The target is the type III secretion chaperone SycE from Parachlamydiaceae.

Target sequence: MLIEKDIKKILNQLAGGDAIDVPFEGSDIRVRFLDDASKLSLTTSIYYGGNYIPSSVRRCLSHKSPFSHPSIRTYLSIDEQQYQIYLNYLGHPDVLNQRQLKDLIEEFAQLAEQWRLYLDEHDKNDLVHVRVK

Starting nanobody sequence: EVQLVESGGGLVKPGGSLRLSCAASGFTFSKYASAWFRQAPGKEREFVSKIDSRGSIKYADSVKGRFTISRDNAKNSLYLQMNSLRAEDTAVYYCARYVLVDDVLRMIWGQGTLVTVSS

All structures and binding effects here are computed, not measured.

## Trial 1: L100Q

Problem: In the starting nanobody, our first parent, L100 of CDR3 rests against target helix residues L11 and N12. Is L100Q likely to harm binding?

Solution: Yes, likely harmful. The variant has no reliable modelled placement, and the parent stays. Polar glutamine is probably a poor partner for the target's hydrophobic L11.

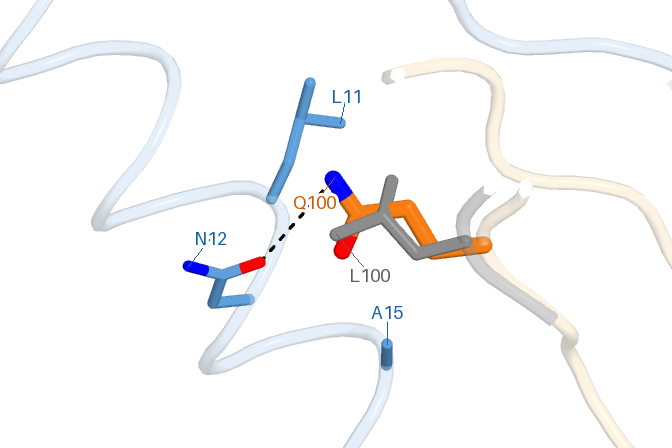
L100Q beside target L11, N12 and A15, with the old side chain gray, the new one orange and target residues blue. These views use one predicted model apiece and draw its polar contacts as dashes; the discussion ignores those that don't recur across predictions.

## Trial 2: Y32I/R54F

Problem: Y32 in CDR1 touches target A15, and R54 in CDR2 forms a salt bridge with target D18. Consider Y32I/R54F. Does it raise, lower or preserve predicted binding?

Solution: It lowers it, and the pair is dropped. The binder's position becomes uncertain. Losing the tyrosine ring or the charge pair could matter, but their effects are not separated.

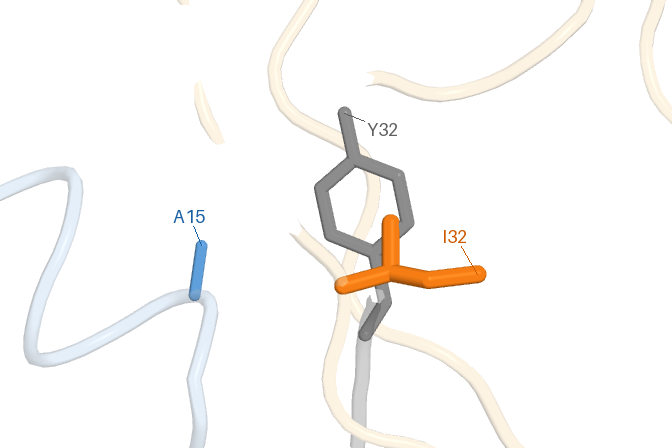
Y32I beside target A15.

## Trial 3: I57T

Problem: I57 in CDR2 makes no lasting target contact. Does the I57T variant retain less predicted affinity than the parent?

Solution: No, it retains about the same. Threonine does not engage the target either, which probably explains the indifference. Neutral mutations like this are not carried forward.

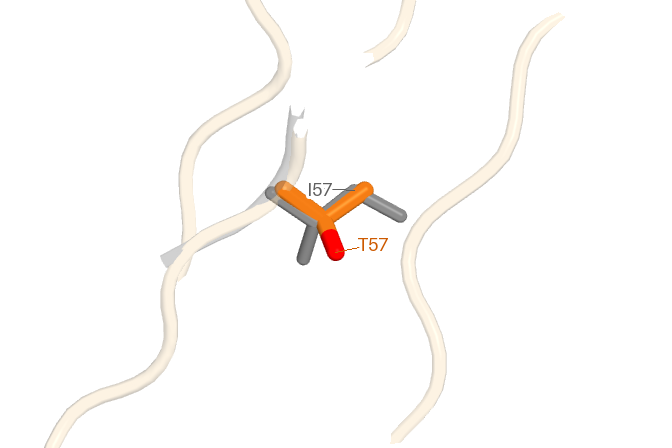
I57T, with no target residue close enough to draw.

## Trial 4: V104S/R106F

Problem: In CDR3, V104 lies against target N97 and R106 against target V95. Is V104S/R106F expected to enhance or reduce affinity?

Solution: It is expected to do neither, so the parent stays. Both replacements keep their partners, suggesting that this target loop tolerates varied side chains. Elsewhere, Y98's hydrogen bond and M107's packing with target A37 disappear without evident net cost.

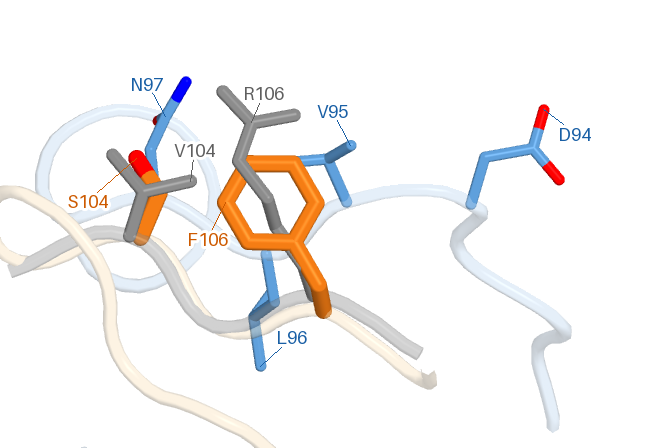
V104S/R106F along target D94, V95, L96 and N97.

## Trial 5: L105W

Problem: L105 in CDR3 nestles among target A15, F33 and L96, sharing a backbone hydrogen bond with the last. After L105W, does predicted binding go down?

Solution: Yes, it goes down, and leucine stays. No dependable bound arrangement emerges. Tryptophan is hydrophobic too, but probably too bulky for this space.

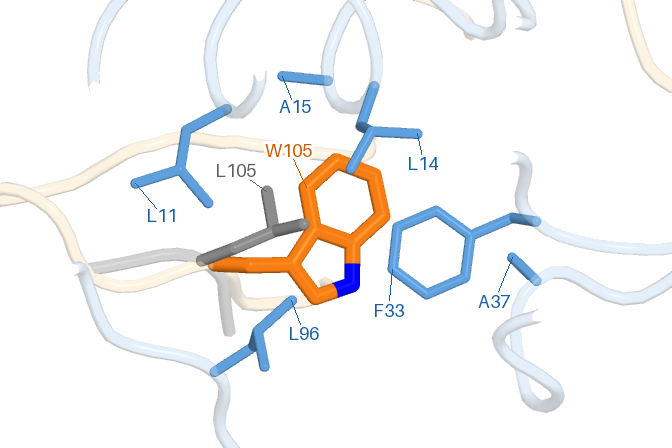
L105W among target L11, L14, A15, F33 and L96.

## Trial 6: K50N/R54A

Problem: In CDR2, K50 has no steady partner, while R54 pairs with target D18. Does K50N/R54A strengthen the binder's modelled hold?

Solution: No, predicted binding stays roughly where it was, and neither mutation is kept. N50 grazes target D35, A54 loses the salt bridge, and binder K58 comes near the like-charged target R32. The bridge appears dispensable, at least alongside N50.

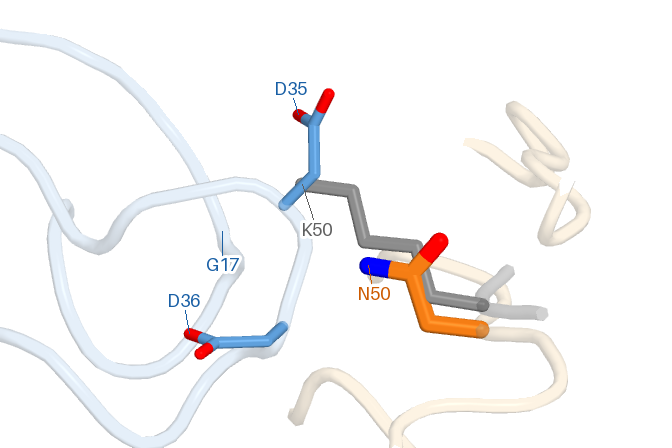
K50N near target G17, D35 and D36.

## Trial 7: K50R/R54Y/D103Y/L105V

Problem: K50 lacks a steady contact, R54 pairs with target D18, and L105 sits among target A15, F33 and L96. D103 in CDR3 salt-bridges target K8 and hydrogen-bonds to target Q98. Is K50R/R54Y/D103Y/L105V likely to harm binding?

Solution: Yes, likely harmful, and the set is discarded. The complex cannot be modelled with confidence. Valine may underfill leucine's space, but four simultaneous mutations leave the cause open.

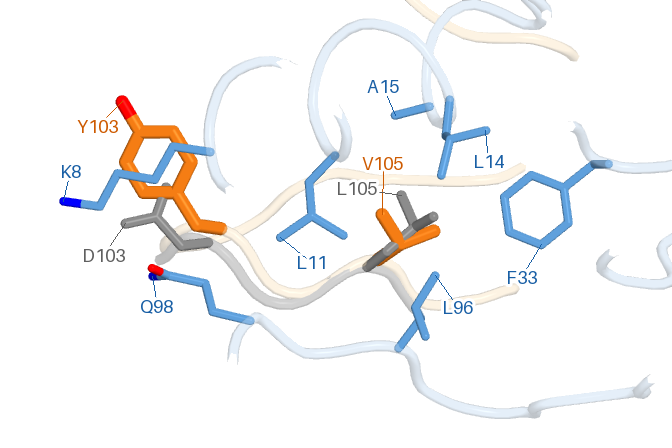
L105V/D103Y near target K8, A15, F33, L96 and Q98.

## Trial 8: Y98I

Problem: Y98 in CDR3 contacts target F33 and A37, hydrogen-bonding to the latter's backbone. Consider Y98I. Does it raise, lower or preserve predicted binding?

Solution: It raises it, and the variant becomes the parent. I98 gives up the hydrogen bond and rests on target A15 and F33, while binder L105 now reaches target L14. In this parent, better hydrophobic packing plausibly outweighs the lost bond.

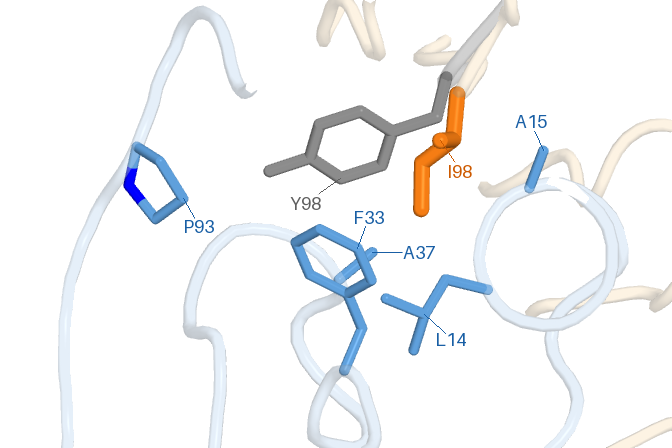
Y98I among target L14, A15, F33 and A37.

## Trial 9: D103Y/M107L

Problem: D103 has its salt bridge to target K8 and hydrogen bond to target Q98. M107, also in CDR3, pairs backbones with target D94. Does D103Y/M107L retain less predicted affinity than the parent?

Solution: No, it holds more, and both mutations are kept. Y103 loses those polar links but still lies against both residues. L107 preserves the backbone bond and adds contact with target S38. An aromatic ring may suit the target's long lysine and glutamine side chains, though either mutation could supply the gain.

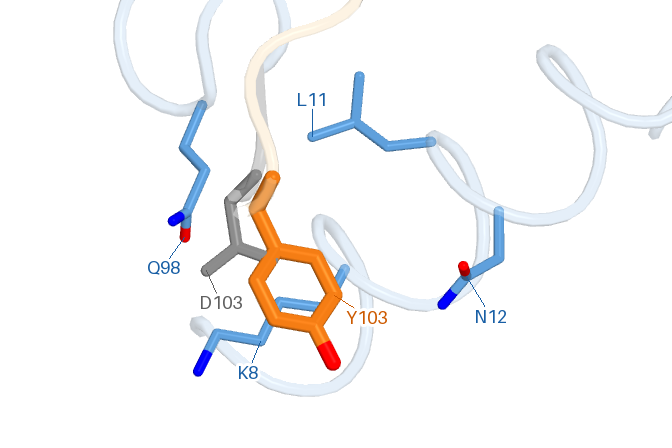
D103Y beside target K8, L11, N12 and Q98.

## Trial 10: D52K/S53D/K58G/R106S

Problem: In CDR2, D52 sits near the like-charged target D18, S53 hydrogen-bonds to target G16, and K58 now salt-bridges target D35. R106 touches target V95. Is D52K/S53D/K58G/R106S expected to enhance or reduce affinity?

Solution: It is expected to reduce it sharply, so the parent stays. No convincing placement remains. Any charge relief from K52 may be overwhelmed by losing the K58 bridge or by aspartate's inability to replace serine's hydroxyl as a hydrogen-bond donor.

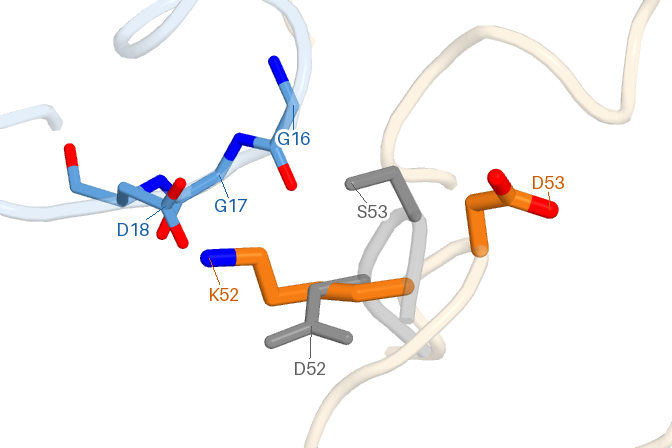
D52K/S53D overlaid on the parent's pose, near target G16, G17 and D18.

## Trial 11: Y103R/R106Y

Problem: Y103 leans on target K8 and Q98, and R106 on target V95. After Y103R/R106Y, does predicted binding go down?

Solution: Yes, it goes down a long way, and neither mutation is kept. The binding geometry is unresolved. Repulsion between R103 and target K8 is a plausible cause, though this pair cannot establish it.

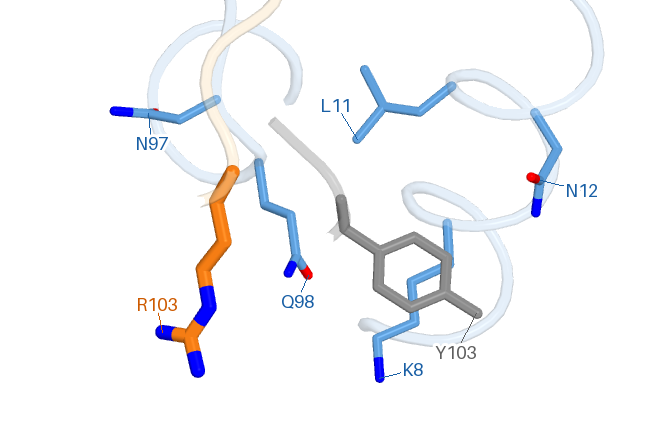
Y103R overlaid on the parent's pose, near target K8, L11 and Q98.

## Trial 12: S53Y

Problem: S53 sits against target G16, hydrogen-bonding to its backbone through both main chain and side chain. Does S53Y strengthen the modelled hold?

Solution: No, predicted binding gets weaker, and serine stays. Y53 still touches target G16, but both hydrogen bonds vanish, and binder Y32 loses contact with target A15. The large ring probably prevents the close approach that serine allows.

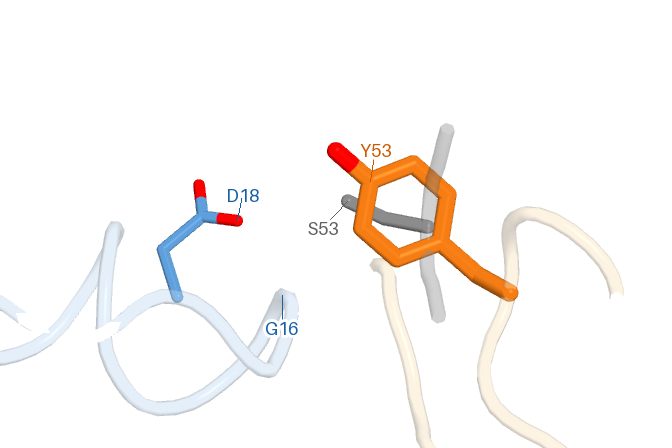
S53Y beside target G16 and D18.

## Trial 13: A33L/S53N/I98W/L105R

Problem: A33 in CDR1 pairs backbones with target A15, as S53 does with target G16. I98 and L105 both cover target A15 and F33, with L105 also reaching target L11, L14 and L96. Is A33L/S53N/I98W/L105R likely to harm binding?

Solution: Yes, likely very harmful, and the parent stands. The variant finds no trustworthy placement. Burying arginine's charge in a hydrophobic patch is a strong suspect, and tryptophan may add crowding, but neither is tested alone.

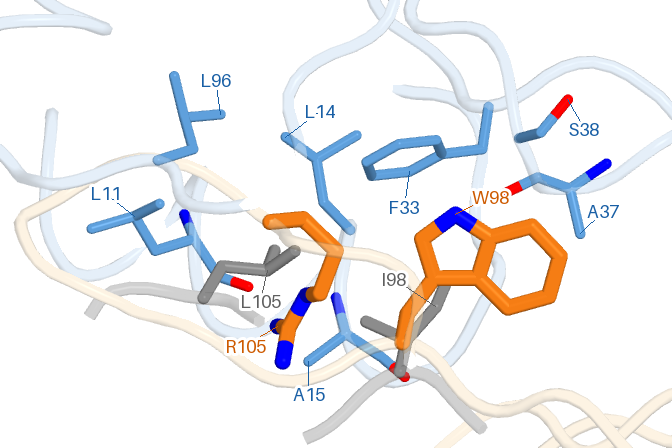
L105R/I98W overlaid on the parent's pose, among target L11, L14, A15, F33 and L96.

## Trial 14: D52E/R106Y

Problem: D52 lies near target D18, and R106 against target V95. Consider D52E/R106Y. Does it raise, lower or preserve predicted binding?

Solution: It preserves it, leaving the parent unchanged. E52 reaches target G17 but remains near the negative target D18, and Y106 keeps target V95. Added packing of binder L107 on target D94 and binder W109 on target S38 brings no clear benefit. Tolerance of R106Y here points toward Y103R as the trouble in trial 11.

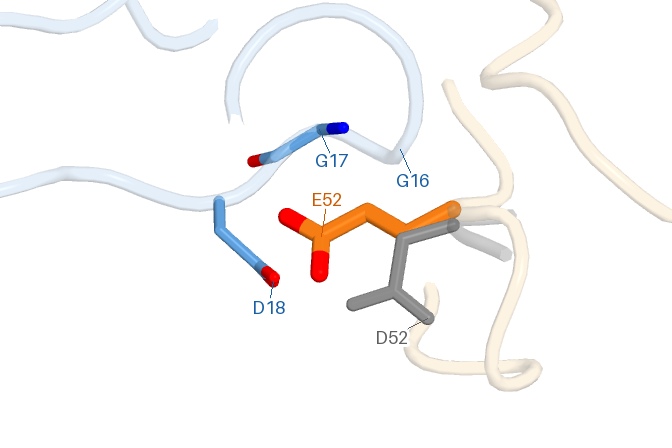
D52E near target G16, G17 and D18.

## Trial 15: K31N/A33L

Problem: In CDR1, K31 only brushes target G16, and A33 shares a backbone hydrogen bond with target A15. Does K31N/A33L retain less predicted affinity than the parent?

Solution: No, it holds more and becomes the parent. N31 has no steady contact, while L33 keeps the bond and reaches target G17 and F33. Leucine plausibly extends the hydrophobic interface, although K31N may contribute too.

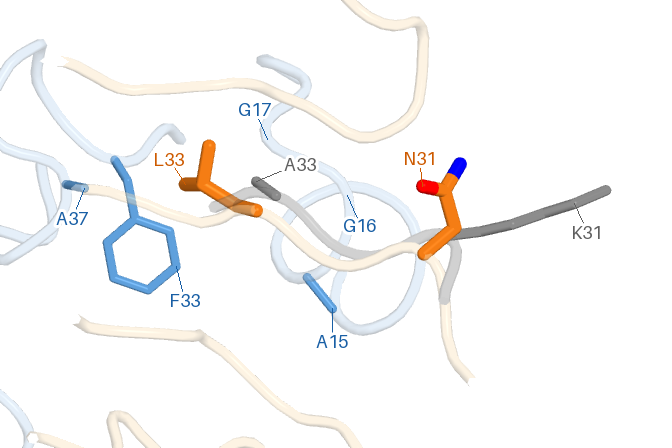
A33L/K31N near target A15, G16, G17 and F33.

## Trial 16: F29S/Y32N/K58S/I98Y

Problem: In CDR1, F29 has no lasting target contact and Y32 touches target A15. K58 salt-bridges target D35, and I98 covers target A15 and F33. Is F29S/Y32N/K58S/I98Y expected to enhance or reduce affinity?

Solution: It is expected to enhance it, and all four enter the parent. S29 and S58 have no steady partners, N32 keeps target A15, and Y98 recovers its original contacts. Binder K50 now touches target A37 and hydrogen-bonds to the backbone of target L34, perhaps offsetting the lost bridge. The preference at position 98 may depend on its neighbours, or the other mutations may mask a cost of restoring tyrosine.

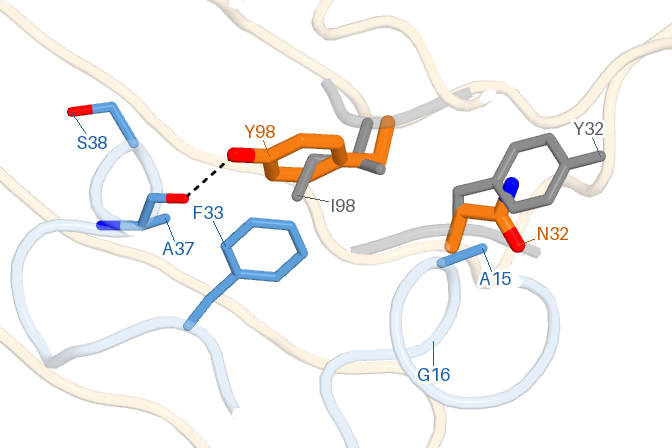
I98Y/Y32N near target A15, G16, F33 and A37.

## Trial 17: D52T/D102G/Y103L/R106T

Problem: D52 now skims target G16 and G17, and D102 in CDR3 skims target Q98. Y103 rests on target K8 and Q98, and R106 on target V95. After D52T/D102G/Y103L/R106T, does predicted binding go down?

Solution: Yes, it goes down, and the set is dropped. T52 meets target G17, while L103 contacts target E4, K8, L11 and Q98, pairing backbones with the last. However, G102 loses contact, T106 only grazes target D94 and V95, and binder V104 leaves target N97. Loosening along this loop may outweigh the gains, but the contacts give no clear explanation.

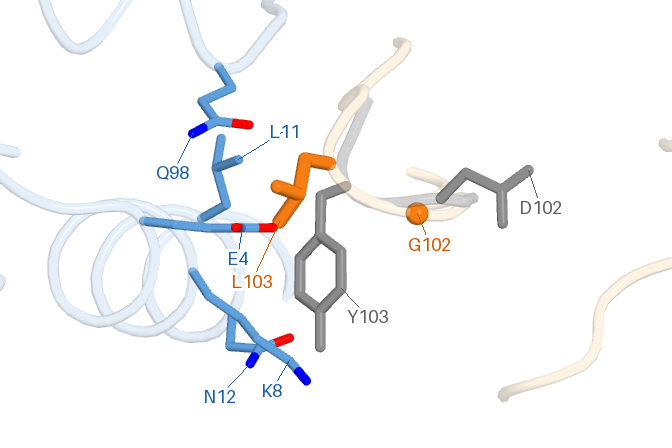
Y103L/D102G near target E4, K8, L11 and Q98.

## Trial 18: R54K

Problem: R54 still salt-bridges target D18. Does R54K strengthen the modelled hold?

Solution: No, predicted binding stays roughly level, and arginine remains. Lysine forms the same bridge, so either positive side chain appears to serve.

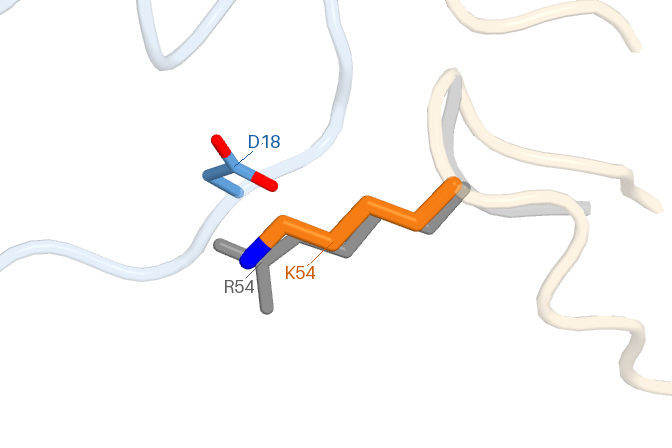
R54K beside target D18.

## What SycE wants from a binder

The best design comes from trial 16 and carries F29S/K31N/Y32N/A33L/K58S/D103Y/M107L, with position 98 back at tyrosine. Its interface is confidently modelled, and its predicted binding is far better than the start's.

Final sequence: EVQLVESGGGLVKPGGSLRLSCAASGFTSSNNLSAWFRQAPGKEREFVSKIDSRGSISYADSVKGRFTISRDNAKNSLYLQMNSLRAEDTAVYYCARYVLVDYVLRLIWGQGTLVTVSS

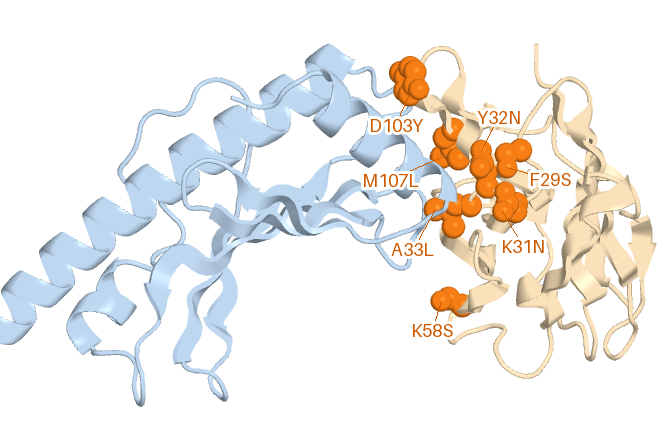
The final complex, with the target pale blue, the binder pale orange and side chains that differ from the start as orange spheres.

The predictions favor well-fitted hydrophobic side chains over target L11, L14, A15 and F33. That means leucine at binder positions 100 and 105, probably leucine at 33, and isoleucine or tyrosine at 98. As a pair, they also favor binder Y103 against target K8 and Q98, and binder L107 against target S38.

Around this core, the favored designs keep backbone hydrogen bonds from binder positions 33, 53, 105 and 107 to target A15, G16, L96 and D94, respectively, with a small serine at 53. Individual salt bridges seem less important, and binder positions 54, 57, 104 and 106 accept some variation.

The predictions argue against glutamine at binder position 100, bulky rings at 53 or 105 and, less certainly, positive charge at 103 or 105.